The target was a response regulator receiver domain from Chitinophagaceae, the kind of module that accepts a phosphoryl group in bacterial two-component signalling. The site was a stretch of loops and neighbouring helices bearing acidic, polar and hydrophobic side chains.

Target sequence: MTKKILLAEDDYDDQEFFYNVLTARTDAAILHAVENGEEVIQFLNDTTTLPDVIILDQNMPKQNGLQTLCLLKGNDRYAHIPVVIYSTYTNELLEAQCSSLGALMTAVKPVDKKGYNDMIDQILAGISSFSTH

Starting binder: NEERRKDPFFKRTVAGATSPALAIAAMDGVWDDLKTVHKKLRDAIANGDSKARIKELQDRFALLGFLYDVLSEILANF

All structures and outcomes here were computed rather than measured, with each change judged by its predicted interface.

The starting binder, which was the first lead, met the target through helices 3 and 4. Helix 3 ran past the target's Asn59, Thr88 and Tyr89 to Val111 and the acidic group of Asp11, Asp13 and Asp14. Helix 4 lay against the target's Thr88, Tyr89 and Asn91.

Once R42L was adopted in the first round, the binder was predicted to hold the target far more loosely. The binder's Arg42 had formed a salt bridge with the target's Asp14 while packing against Phe17 and Val111. With leucine, no reliable binding arrangement emerged. Arginine offers both a long greasy stem and a charged tip, and hydrophobic bulk alone apparently could not replace them.

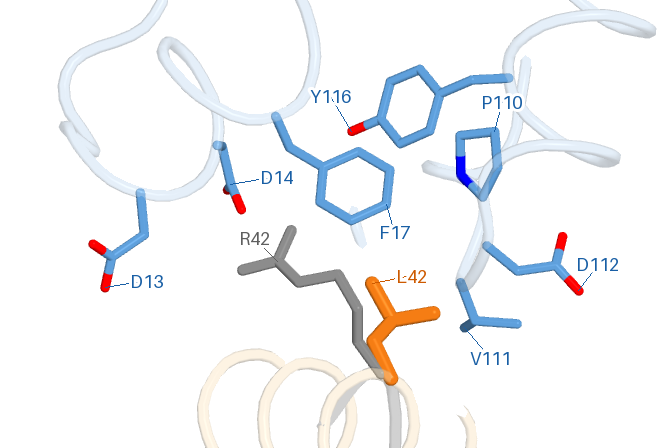
R42L laid onto the earlier design's pose near the target's Asp14, Phe17 and Val111, with the old side chain gray, the new one orange and target residues blue. Here and below, any dashes link polar atoms that lie close in one sampled model; the text counts only contacts that most of the models share.

H38S likely made the binder much looser than the current lead. The binder's His38 had rested against the target's Thr88, Lys109 and Val111 and hydrogen-bonded to the Lys109 backbone. The serine variant could not be placed on the target with confidence. Serine can form hydrogen bonds, but it was probably too small to fill this space or reach that backbone.

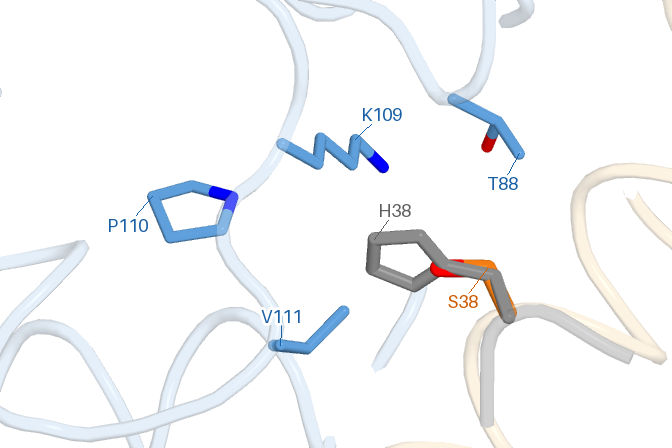
H38S beside the target's Thr88, Lys109, Pro110 and Val111.

With K39F built in, the target was expected to find the binder a looser partner. The binder's Lys39 had made salt bridges with the target's Asp11 and Asp13, whereas phenylalanine merely leaned on Asp11. The binder's His38 also lost its hydrogen bond to Lys109 and its contact with Val111. An uncharged ring seemed a poor match for the carboxylates, and it may have unsettled its neighbour.

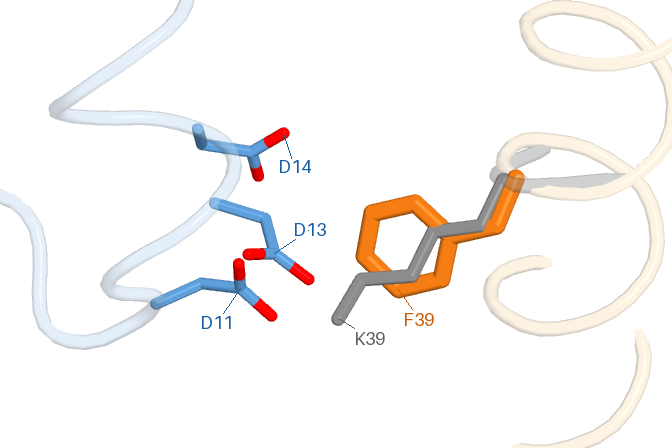
K39F beside the target's Asp11, Asp13 and Asp14.

After D69N, the modelled binder held the target more loosely. Like the aspartate before it, the binder's Asn69 hydrogen-bonded to the target's Tyr89 and Asn91 and packed against Tyr89, so the contacts did not explain the loss. A charged carboxylate may simply have accepted stronger hydrogen bonds than a neutral amide.

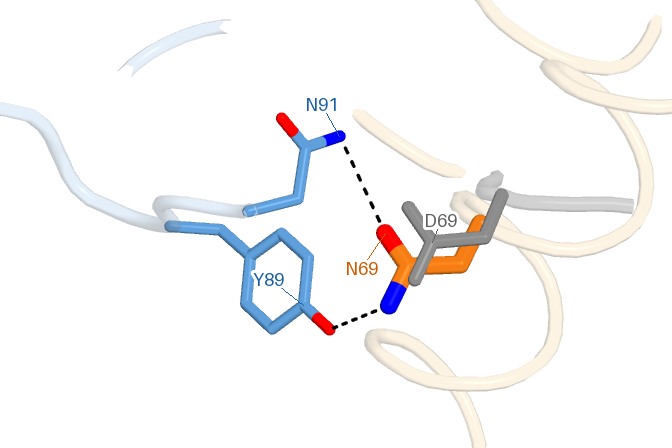
D69N beside the target's Tyr89 and Asn91.

F61Y left predicted binding about level with the current lead. The binder's Phe61 had packed against the target's Thr88 and Tyr89. Tyrosine kept the Tyr89 contact and traded the Thr88 packing for a hydrogen bond to that residue's backbone. The exchange appeared even, and phenylalanine stayed.

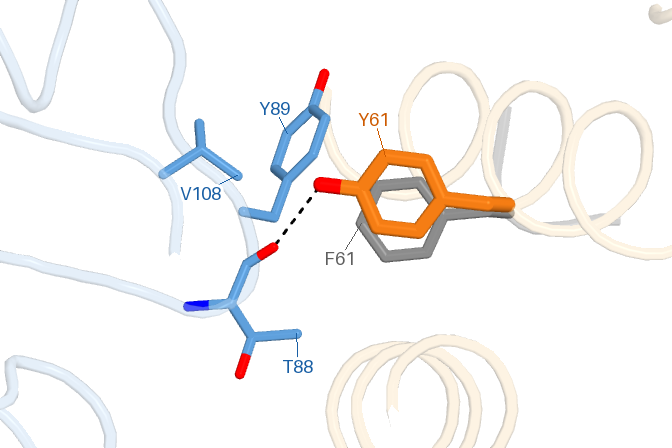
F61Y beside the target's Thr88, Tyr89 and Val108.

With S72Q engineered in, the target was predicted to gain a tighter partner. The binder's Ser72 had only grazed the target's Leu93. Glutamine packed against Leu93 and hydrogen-bonded to Asn91, suggesting that its extra length brought both within reach. This variant became the current lead.

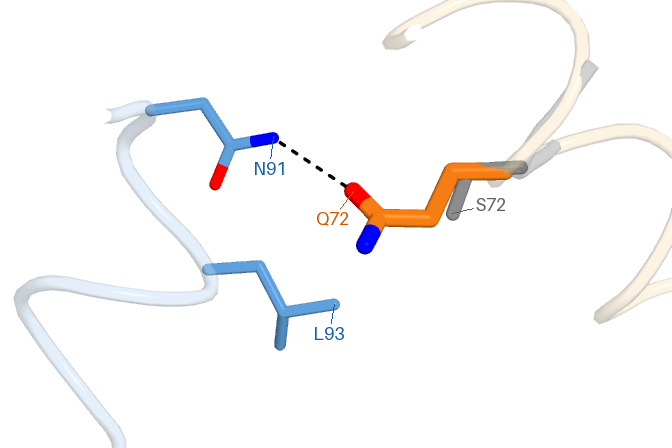
S72Q beside the target's Asn91 and Leu93.

Once A46L was introduced, the binder was expected to bind much as before. Neither alanine nor leucine at this helix 3 position kept any lasting contact with the target, so the added bulk presumably had nothing to engage. The change was set aside.

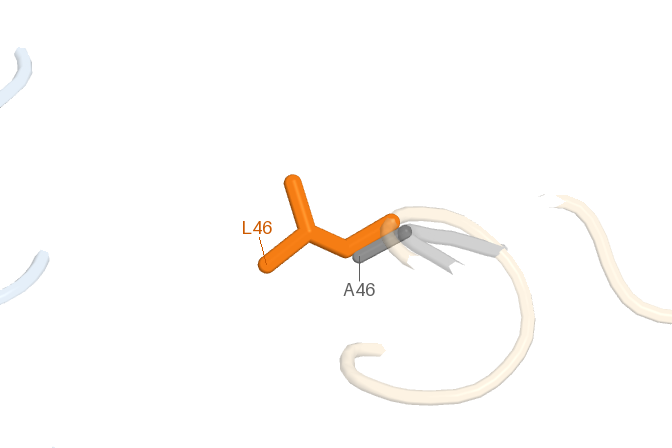
A46L, with no target residue close enough to be drawn.

F66V likely made the binder neither tighter nor looser than the current lead. The binder's Phe66 only brushed the target's Tyr89, and valine did the same. The ring seemed to add little at the interface, although the lead retained it.

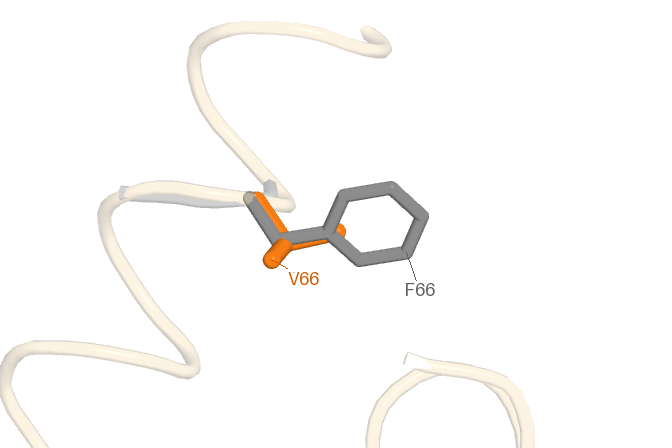
F66V, with no target residue near enough to appear.

Given L41V, the target was predicted to find an essentially unchanged partner. Both leucine and valine at this binder position packed against the target's Val111. A smaller aliphatic group was apparently enough for that hydrophobic contact, but it offered no advantage and was not kept.

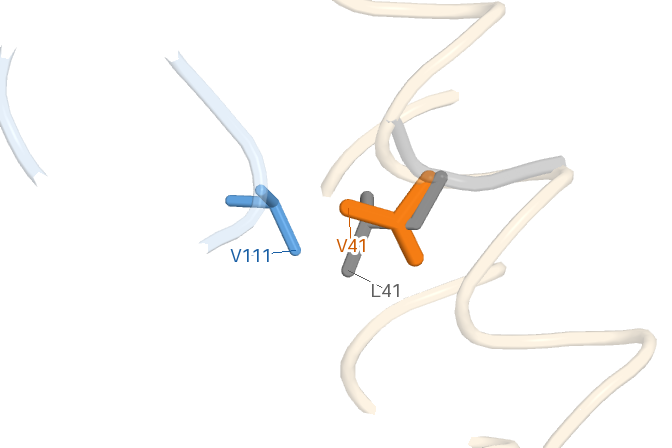
L41V beside the target's Val111.

Once L34F was in place, computed binding became far looser. Phenylalanine packed against the target's Tyr89 as the binder's Leu34 had, but the surrounding contacts shifted. The binder's Lys35 left Thr88 and formed a salt bridge with the target's Asp10, its Trp31 picked up Gln58, and its His38 gained a hydrogen bond to the Pro110 backbone. These gains did not explain so large a loss, though the rearrangement suggested that the ring had pushed helix 3 into a poorer fit.

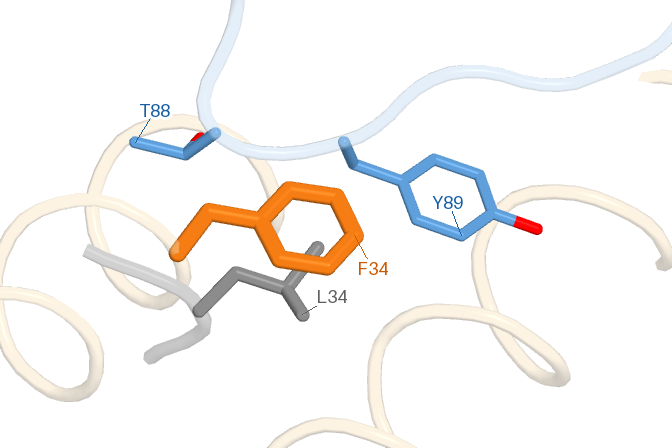
L34F beside the target's Thr88 and Tyr89.

I45V left the binder's expected affinity about the same as the current lead's. The binder's Ile45 had packed against the target's Val111, while the shorter valine only skimmed Val111 and Asp112. That packing therefore appeared to contribute little. Isoleucine remained.

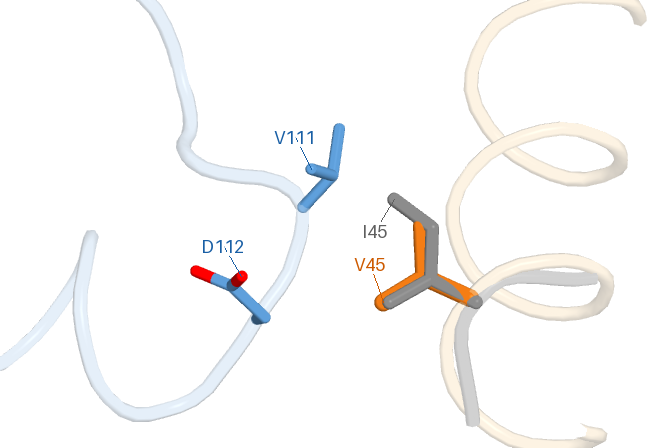
I45V beside the target's Val111 and Asp112.

With Q72E built in, the target was expected to hold its partner about as well as before. The binder's Glu72 preserved the hydrogen bond to the target's Asn91 and the packing against Leu93. Glutamate matches glutamine in length, which suggested that reach mattered more than charge here. The lead kept glutamine.

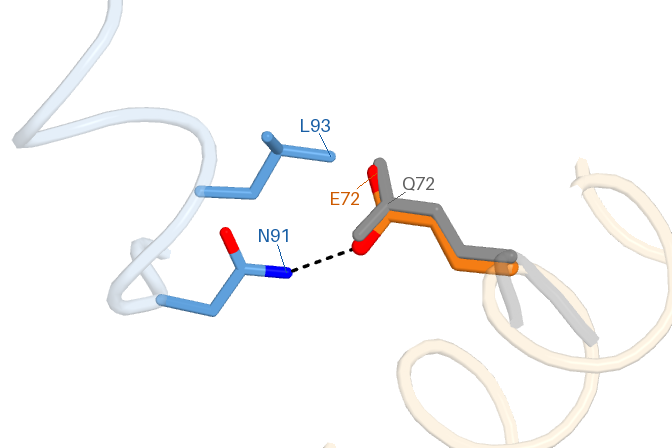
Q72E beside the target's Asn91 and Leu93.

After K39E, the binder was predicted to bind far more loosely. In the current lead, Lys39 formed a salt bridge with the target's Asp13, and with glutamate no dependable complex was found. The new negative charge was probably repelled by the aspartates. Together with the milder loss from neutral phenylalanine, this pointed to a preference for positive charge.

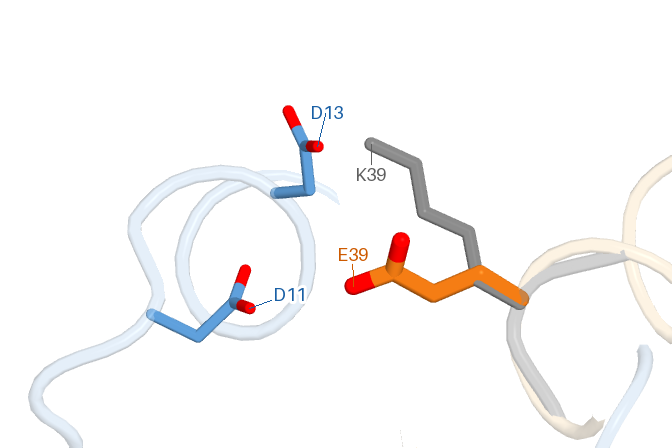
K39E laid onto the earlier design's pose near the target's Asp11 and Asp13.

L41F likely made the binder looser than the current lead. Phenylalanine still packed against the target's Val111, so no lost contact accounted for the result. Since valine had been tolerated, the position may have had room for a modest aliphatic side chain but not for a rigid ring.

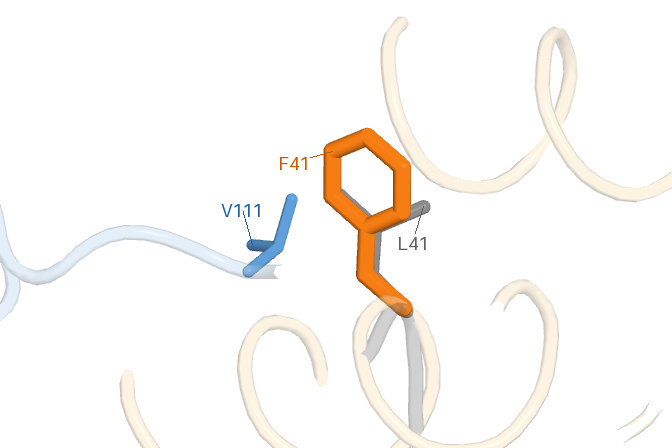
L41F beside the target's Val111.

With Q72N engineered in, the target was predicted to have a looser partner. The binder's Asn72 lost the hydrogen bond to the target's Asn91 and made only glancing contact with Leu93, much like the original serine. Asparagine carries the same amide as glutamine on a chain one carbon shorter, which again implicated reach.

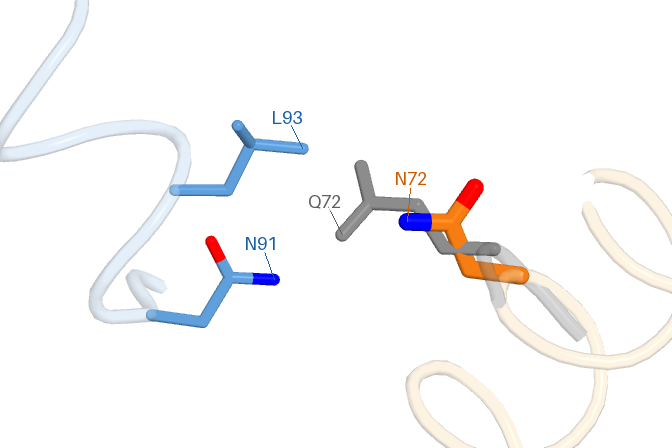
Q72N beside the target's Asn91 and Leu93.

Once W31M was adopted, the modelled binder held the target more tightly. The binder's Trp31 had packed against the target's Asn59, Thr88 and Tyr89, and methionine kept only Asn59. However, the binder's Lys35 now also packed against Asn59, and its His38 gained a hydrogen bond to the Pro110 backbone. A slimmer, flexible side chain may have let helix 3 settle better, although that hydrogen bond had also appeared with L34F and could not alone explain the gain. This variant became the current lead.

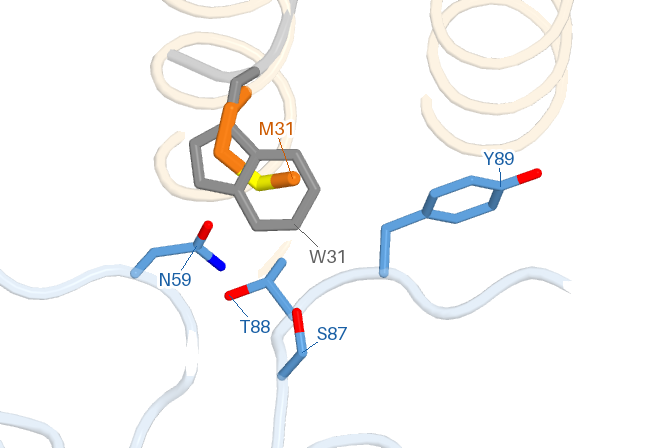
W31M beside the target's Asn59, Ser87, Thr88 and Tyr89.

The best design overall carried W31M/S72Q. Its interface was modelled with confidence, and it was predicted to bind far better than the starting binder.

Final binder: NEERRKDPFFKRTVAGATSPALAIAAMDGVMDDLKTVHKKLRDAIANGDSKARIKELQDRFALLGFLYDVLQEILANF

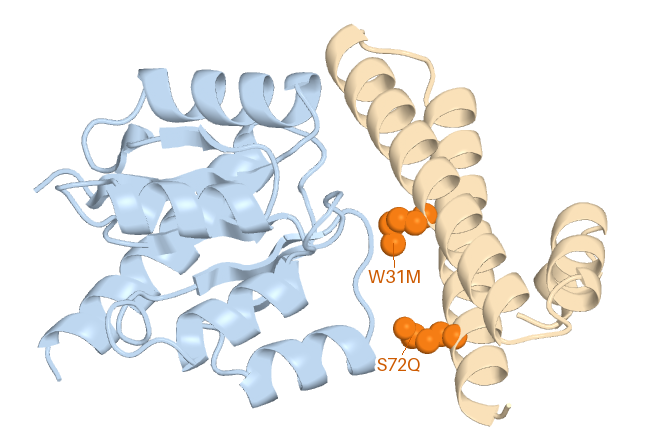
The whole final complex, with the target pale blue, the binder pale orange and the side chains changed by W31M/S72Q as orange spheres.

For this target, the predictions favored an interface built around binder positions 34, 38, 39 and 42 on helix 3. They preferred leucine at 34 against the target's Tyr89, histidine at 38 against the Lys109 to Val111 loop, lysine at 39 facing Asp11 and Asp13, and arginine at 42 spanning Asp14, Phe17 and Val111. At 31, methionine was preferred to tryptophan. On helix 4, they favored aspartate over asparagine at 69, and a polar side chain at 72 long enough to reach Asn91 and Leu93, either glutamine or glutamate. The binder's Gly65 and Tyr68 also met Tyr89 but were never varied.

The predictions tolerated valine at 41, 45 and 66, leucine at 46 and tyrosine at 61. They argued against removing or reversing positive charge opposite the target's aspartates, shortening the side chains at 38 or 72, and placing phenylalanine at 34 or 41.